A binder at this site on the KOW domain-containing protein faces a mixed chemical problem: it must fit a β-strand with backbone groups available for hydrogen bonding, the largely nonpolar face of a helix, and a loop bearing acidic side chains.

Target sequence: MQVATGRESKTVELIGRVLGHAVAARCFVPRFQFQRKVRGAWTLQEELLTPGYVYLTAKKTEVAELAERLRRVPAMTKLLATAGKITPLTQEETAWLLALTGPDHVVEPSIAVAEGDRIRVTDGPLKGFEAQIKKIDRHKRLAYVEGRLFGRPKVVKVGLEVVGRIERGADG

Starting minibinder, 79 residues: QEEYREFKRLFARFRRRYRGLSDYELAALLDRGRREYIKVAEFLRELERARSRRERRRLERELVQYLYRINGDYFIFVI

In silico complex, binder last:
């Protein structure tokens, strides 16, 4: 399994050096898993869910001090996606993110069936979120899902396998 | 008392098995009322009874959502 590396990983590492390992341990960079065909076999791959963003679990009472300490480091100012602001997710945004990622901060692939003109997710984190699926690439086993993050609509990629078709019962 | 001790045993086993849950979730539970930790204990019992990785992952997603929902002091921030 290949882990995406980049500015996000560097940011977490620098947070560890500046603020300590306890703070870095509360940081996370969400990923999603999807299947990709390599040499005729399907393998599980990972990519960043929201490239360019690092997340932190913290109390509001500590955030102002953490933000000030981060702003004192020029390299952090350059790396921060929010220009030095530490912004809370809303309760709804938090629920959505955690419903997809769980405690490991990785969105596992979902399994779905085609039902008429719709997709019904039978298993996985997209179950119950079918209305948010904007596009499916069945060839690449990806779904494009729109939720809200940072106060605005955000489309993320996640793994989705459509494993068959179910006809609706005979409509009488 | 007895429900709290059972909760602590279950939670300790869960933490050893699933390192993704943090001390923040535990702190939230220590300050909550009896109903909340009974609910978390039920989640943990269901996790022990789960027969598949898929069922276990679903329950983990539900548990972490619940922990953050009842947690009045801990938030997810974007940096």

All structures and outcomes here are computed rather than measured, with each effect judged by comparing predicted interfaces. Each variant is made from the working design, the best so far. Residues belong to the binder unless identified as the target's.

The mutation p.Ile76Phe appears to impair predicted binding. Ile76, on the binder's C-terminal strand, nestles among target Phe28, Tyr55, Leu89, Thr94 and Leu98 and makes a backbone hydrogen bond with that same Leu89. The variant cannot be placed reliably, which suggests that a rigid ring fits this space less well than a branched aliphatic chain.

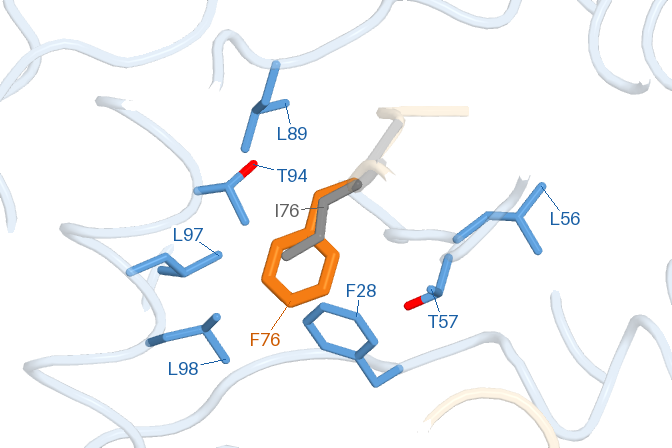
The p.Ile76Phe site with target Phe28, Leu89 and Leu98, showing the old side chain in gray, the new in orange and target residues in blue. Throughout, dashed lines are the polar contacts of just the one model drawn; the description keeps to bonds found in a majority of the models.

With p.Glu25Val, p.Arg54Ser, p.Tyr68Phe and p.Phe75Val, affinity is estimated to be far lower than that of the working design. Serine cannot keep Arg54's salt bridge to target Asp123, and phenylalanine lacks the hydroxyl of Tyr68, which hydrogen-bonds to target Thr57. Phe75 pairs with target Ala58 through its backbone, while Glu25 has no steady partner. No dependable complex emerges, and the blame cannot be apportioned.

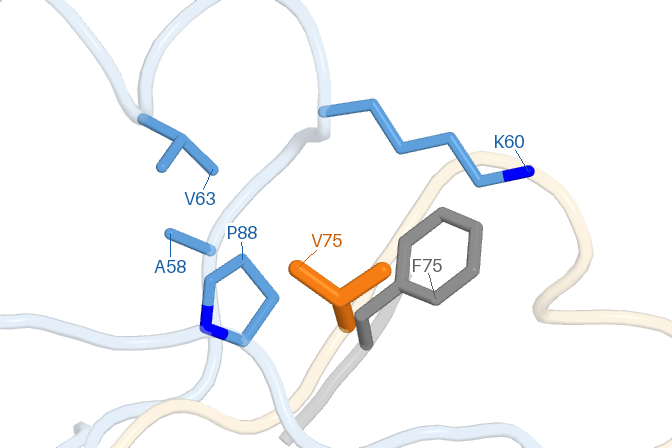
The p.Phe75Val site with target Ala58, Lys60, Val63 and Pro88.

Should p.Tyr24Trp, p.Gln65Asp, p.Phe75Leu and p.Ile79Phe be adopted, the target is expected to be held more weakly. Aspartate brings a charge to where Gln65 rests on target Leu98 and Ala99, and phenylalanine adds bulk where Ile79 meets target Val54 and Leu56. Either could be costly, but the binding mode is uncertain and the other mutations may contribute.

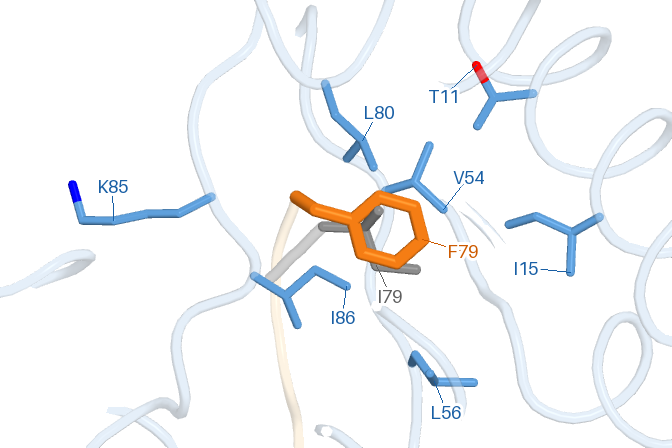
The p.Ile79Phe site with target Val54, Leu56, Leu80 and Ile86.

According to the prediction, the variant with p.Arg61Leu, p.Gln65Ile and p.Ile79Ser binds far worse than the working design. Leucine cannot reproduce the hydrogen bond from Arg61 to the backbone of target Ala99, and serine offers little to replace Ile79's nonpolar packing. These are inferences from the old contacts, since the new arrangement is unresolved.

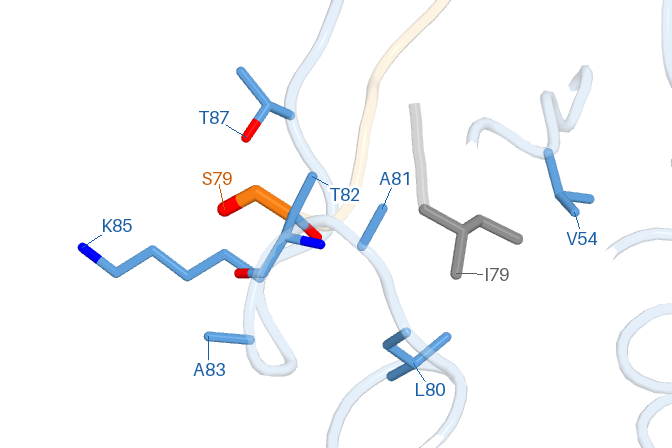
The p.Ile79Ser site, with the variant laid onto the earlier design's pose, near target Val54, Leu80 and Thr87.

In the model, p.Ile76Glu appears to impair binding. No trustworthy placement is found, but burying a carboxylate among Ile76's mostly hydrophobic neighbours would probably strip it of water without supplying a countercharge.

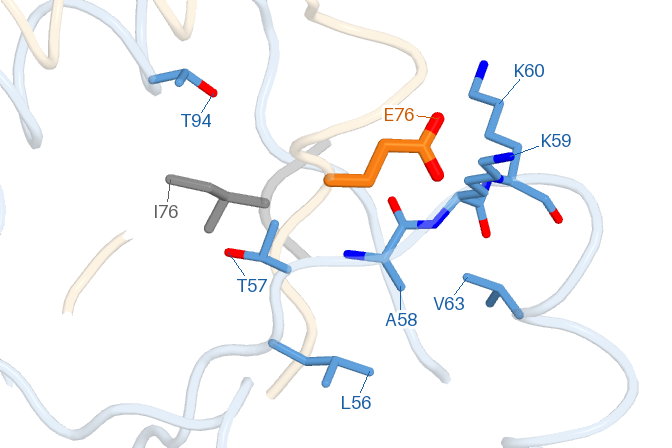
The p.Ile76Glu variant laid onto the earlier design's pose, with target Leu56, Thr57, Ala58 and Thr94.

The p.Val64Ile variant's affinity is estimated to be higher than that of the working design. From the binder's fourth helix, isoleucine touches target Leu98, Gly102 and Pro103 just as valine does, and its extra carbon plausibly fills the space more snugly. Elsewhere, Glu25 comes to rest on target Thr57. This becomes the working design.

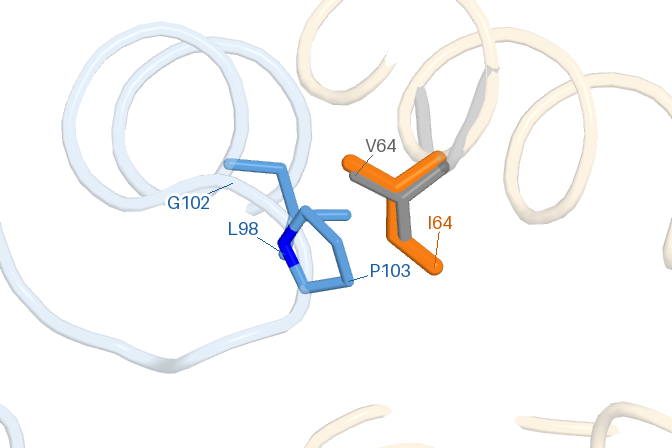
The p.Val64Ile site with target Leu98, Gly102 and Pro103.

Should p.Ala27Phe and p.Phe77Tyr be adopted, the target is predicted to be held more tightly. Tyr77 keeps the backbone bond to target Leu56 and the packing against target Ala58, Val63, Ile86, Thr87 and Pro88, while giving up target Lys59 and Lys60. Ile79 shifts from target Leu80 to Leu70 and Met76. Position 27 has no steady contact before or after, though an indirect effect is possible. Both mutations are carried forward.

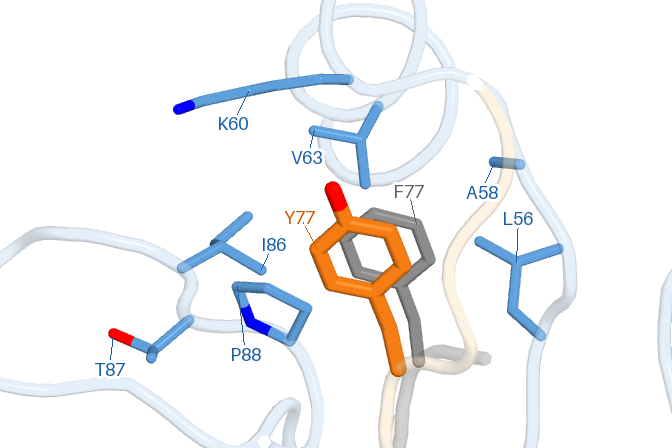
The p.Phe77Tyr site with target Leu56, Val63, Ile86 and Pro88.

The prediction has the variant with p.Arg53His and p.Ile64Ala binding far worse than the working design. Histidine, shorter and mostly neutral, is unlikely to keep Arg53's salt bridge to target Glu108. Alanine would leave a gap over target Leu98, Gly102 and Pro103, consistent with isoleucine's advantage over valine. The complex is poorly defined, and the two effects cannot be separated.

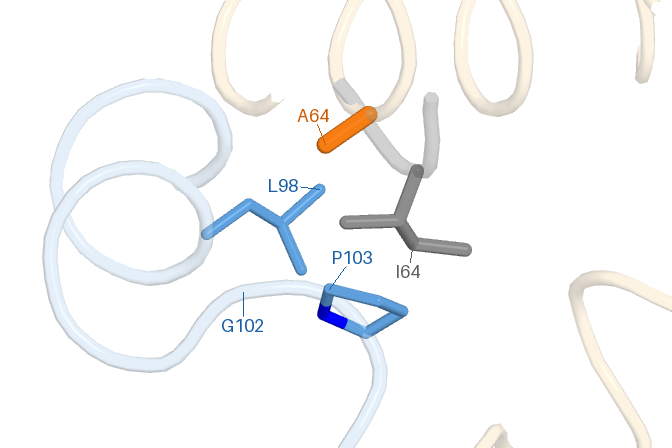
The p.Ile64Ala site with target Leu98, Gly102 and Pro103.

Together, p.Tyr68Lys and p.Asp73Glu appear to impair modelled binding severely. A flexible cation replaces the ring that covers target Thr57, Thr94 and Leu98, and a longer side chain may disturb the loop where Asp73 pairs with the backbone of target Lys60. Without a reliable pose, both explanations remain tentative.

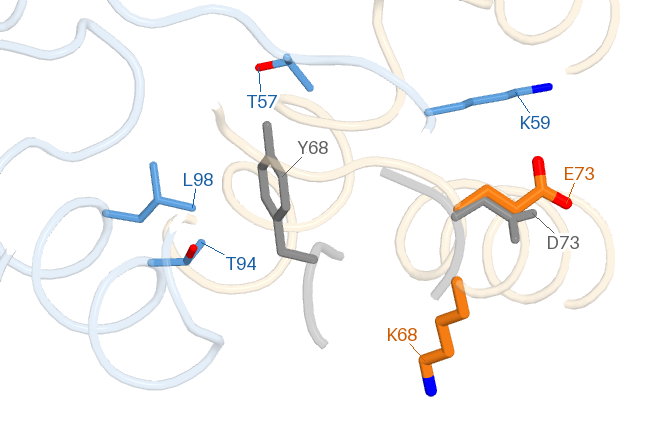
The p.Asp73Glu and p.Tyr68Lys sites with target Thr57, Lys59, Thr94 and Leu98.

For p.Leu21Phe, p.Arg54Ala, p.Arg69Pro and p.Tyr77Met combined, estimated affinity is far below that of the working design. The variant, which finds no clear placement, gives up Tyr77's broadly packed ring and Arg54's charge opposite target Asp123, and enlarges Leu21 beside target Pro103 and Asp104. Arg69 only grazes target Gln91, but proline there could distort the binder's helix.

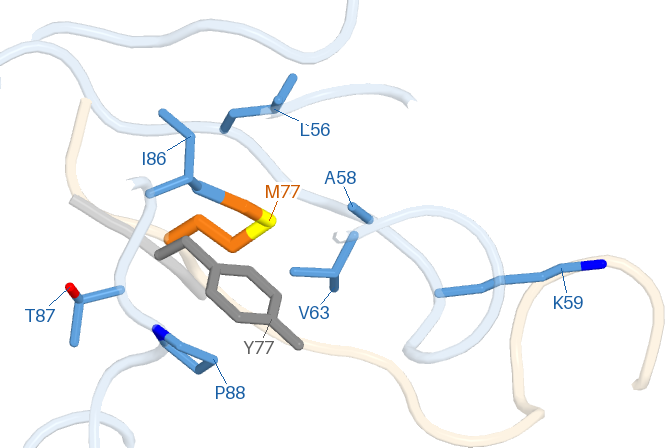
The p.Tyr77Met site with target Leu56, Val63, Ile86 and Pro88.

Should p.Tyr74Pro be adopted, the target is expected to be held much more weakly. Tyr74, in the loop before the strand, lies against target Thr57, Ala58 and Lys59, whereas proline merely brushes the alanine. Tyr68 also loses its hold on target Thr57. In this background, new hydrogen bonds from Tyr24 to target Lys59 and Glu62 apparently fail to compensate.

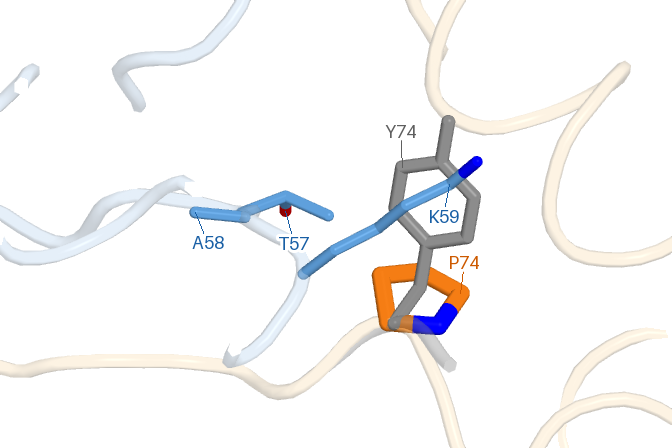
The p.Tyr74Pro site with target Thr57, Ala58 and Lys59.

According to the prediction, the variant with p.Arg57Lys, p.Arg69Asn, p.Ile76Tyr and p.Ile79Tyr binds far worse than the working design. Both isoleucines give way to bulky rings in hydrophobic surroundings, and lysine replaces the arginine that bridges target Asp104 and Glu108. The new contacts are uncertain, but crowding at position 76 would agree with the phenylalanine result.

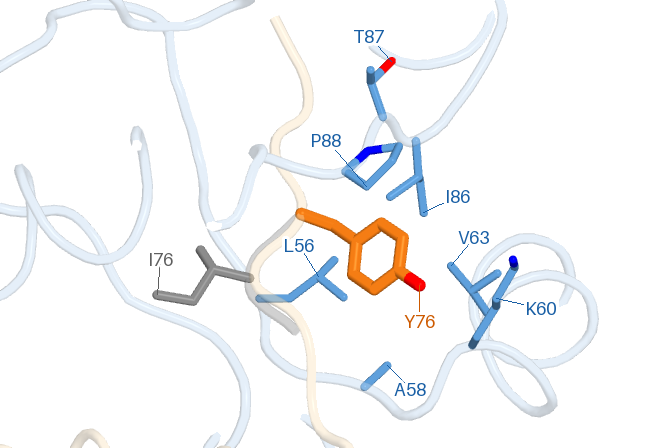
The p.Ile76Tyr site with target Leu56, Ala58, Val63 and Pro88.

The combination of p.Gln65Val, p.Gly72Pro and p.Tyr74Pro appears to improve predicted binding. Val65 keeps glutamine's contacts with target Leu98 and Ala99 and adds target Ala95, a nonpolar match for that helix. Pro74 rests on target Ala58, while position 72 still has no steady partner. Tyr68 again loses target Thr57, so that loss alone cannot explain the earlier setback. Valine's packing or a loop reshaped by Pro72 may offset the cost of Pro74. All three join the working design.

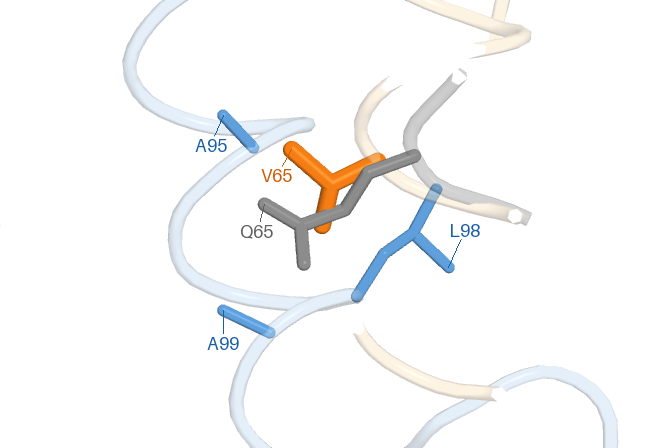
The p.Gln65Val site with target Ala95, Leu98 and Ala99.

The p.Phe75Ala variant's affinity is estimated to exceed that of the working design. Alanine gives up the ring's contacts with target Lys60 and Pro88 but keeps the backbone bond to target Ala58, and Ile79 regains target Leu70. A smaller side chain may let the strand settle more comfortably. The mutation is kept.

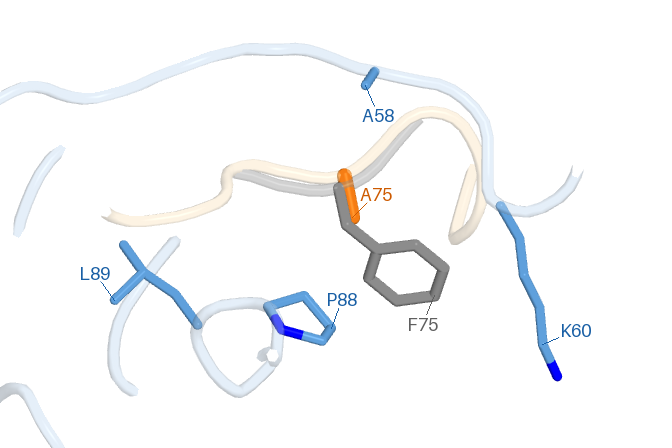
The p.Phe75Ala site with target Ala58, Lys60, Pro88 and Leu89.

Should p.Lys8Met, p.Asp23Ala, p.Tyr66Leu and p.Ile79Leu be adopted, a tighter hold on the target is predicted. Of these positions only 79 makes steady contact: leucine retains target Val54, Leu56 and Met76 and trades target Leu70 for Ile86. Meanwhile, Ser22 reaches target Ala25, and Tyr24 engages target Thr57 and the backbone of target Lys59. The gain may therefore be partly indirect, and all four are carried forward.

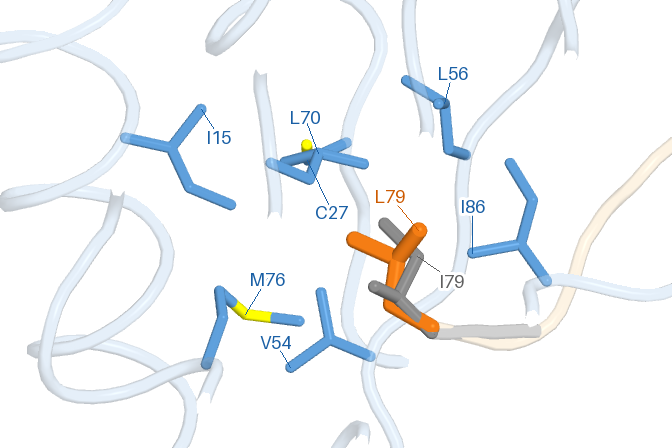
The p.Ile79Leu site with target Val54, Leu56, Leu70, Met76 and Ile86.

By the prediction, the p.Ser22Asp variant binds far worse than the working design. Aspartate loses serine's contact with target Ala25, and Tyr24 lets go of target Arg26. A larger, charged residue seems to unsettle this stretch, despite new salt bridges from Arg17 to target Asp104 and from Glu25 to target Lys59.

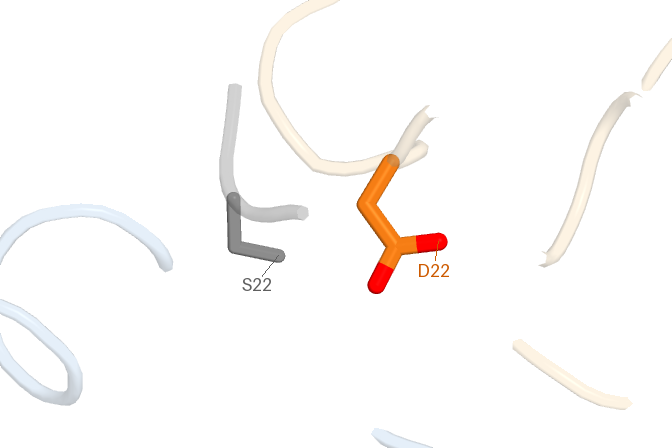
The p.Ser22Asp site, with the old binder laid onto the new pose and no target residue close enough to draw.

Jointly, p.Arg5Asp and p.Arg57Lys appear to impair computed binding. Arg57 forms salt bridges with target Asp104 and Glu108, whereas lysine keeps only the first, perhaps because its compact amine cannot span both as a guanidinium group can. Position 5 makes no steady contact, but its charge reversal could also matter.

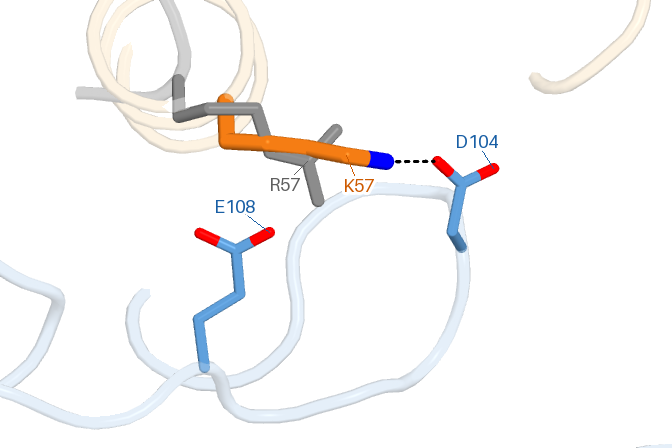
The p.Arg57Lys site with target Asp104 and Glu108.

The p.Arg16Ala variant's affinity is estimated to be far lower than that of the working design. Neither residue at this position in the first helix touches the target steadily, so direct contacts do not explain the result. Tyr18 loses target Pro103 and Asp104, and Ser22 loses target Ala25, hinting that Arg16 helps position the following loop.

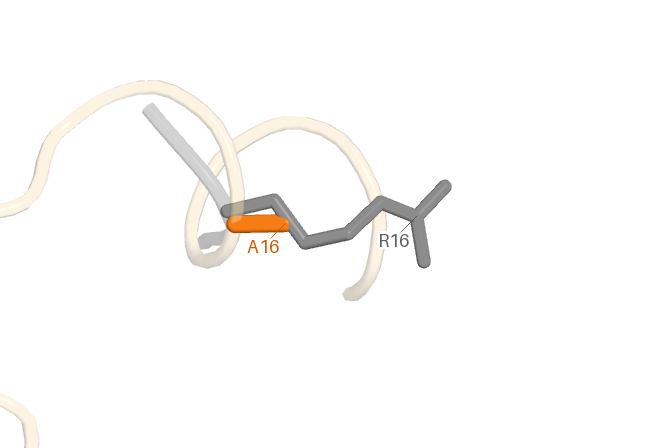
The p.Arg16Ala site, with no target residue close enough to draw.

The best design overall is the one completed by p.Lys8Met, p.Asp23Ala, p.Tyr66Leu and p.Ile79Leu. It also carries p.Ala27Phe, p.Val64Ile, p.Gln65Val, p.Gly72Pro, p.Tyr74Pro, p.Phe75Ala and p.Phe77Tyr. Its interface is modelled with confidence, and it is predicted to bind far better than the starting design.

Final sequence: QEEYREFMRLFARFRRRYRGLSAYELFALLDRGRREYIKVAEFLRELERARSRRERRRLERELIVLLYRINPDPAIYVL

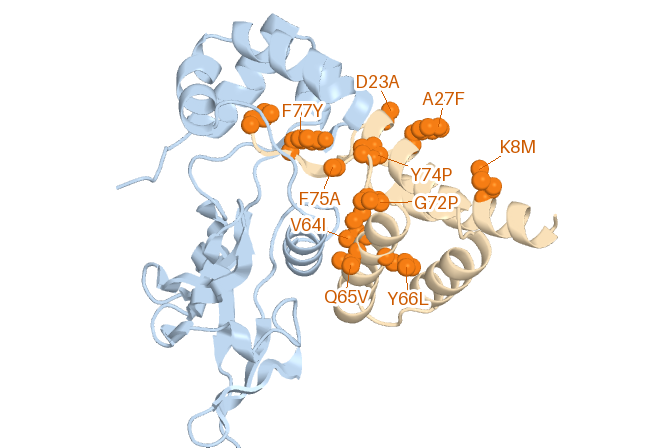
The whole final complex, with the target in pale blue, the binder in pale orange and side chains that differ from the start as orange spheres.

The predictions favor a binder whose residues 75 to 79 pair backbone to backbone with target Ala58, Leu89, Leu56, Thr87 and Val54. Along this segment they prefer a small alanine at 75 and isoleucine at 76, and the best design adds an aromatic ring at 77 and aliphatic chains at 78 and 79. On the fourth helix, Ile64, Val65 and Tyr68 cover the area around target Leu98, while arginines at 53, 54 and 57 meet target Asp104, Glu108 and Asp123, and Arg61 lies against target Gly102 and Pro125. Tyr18, a small neutral Ser22 and Tyr24 extend the interface, apparently supported by Arg16.

The same predictions argue against an aromatic or acidic residue at 76, aspartate at 22, alanine at 16, and proline at 74 introduced on its own. Shrinking residue 64, placing lysine at 57 or 68, and making 79 polar or aromatic also look unfavorable, though that evidence comes only from combined mutations.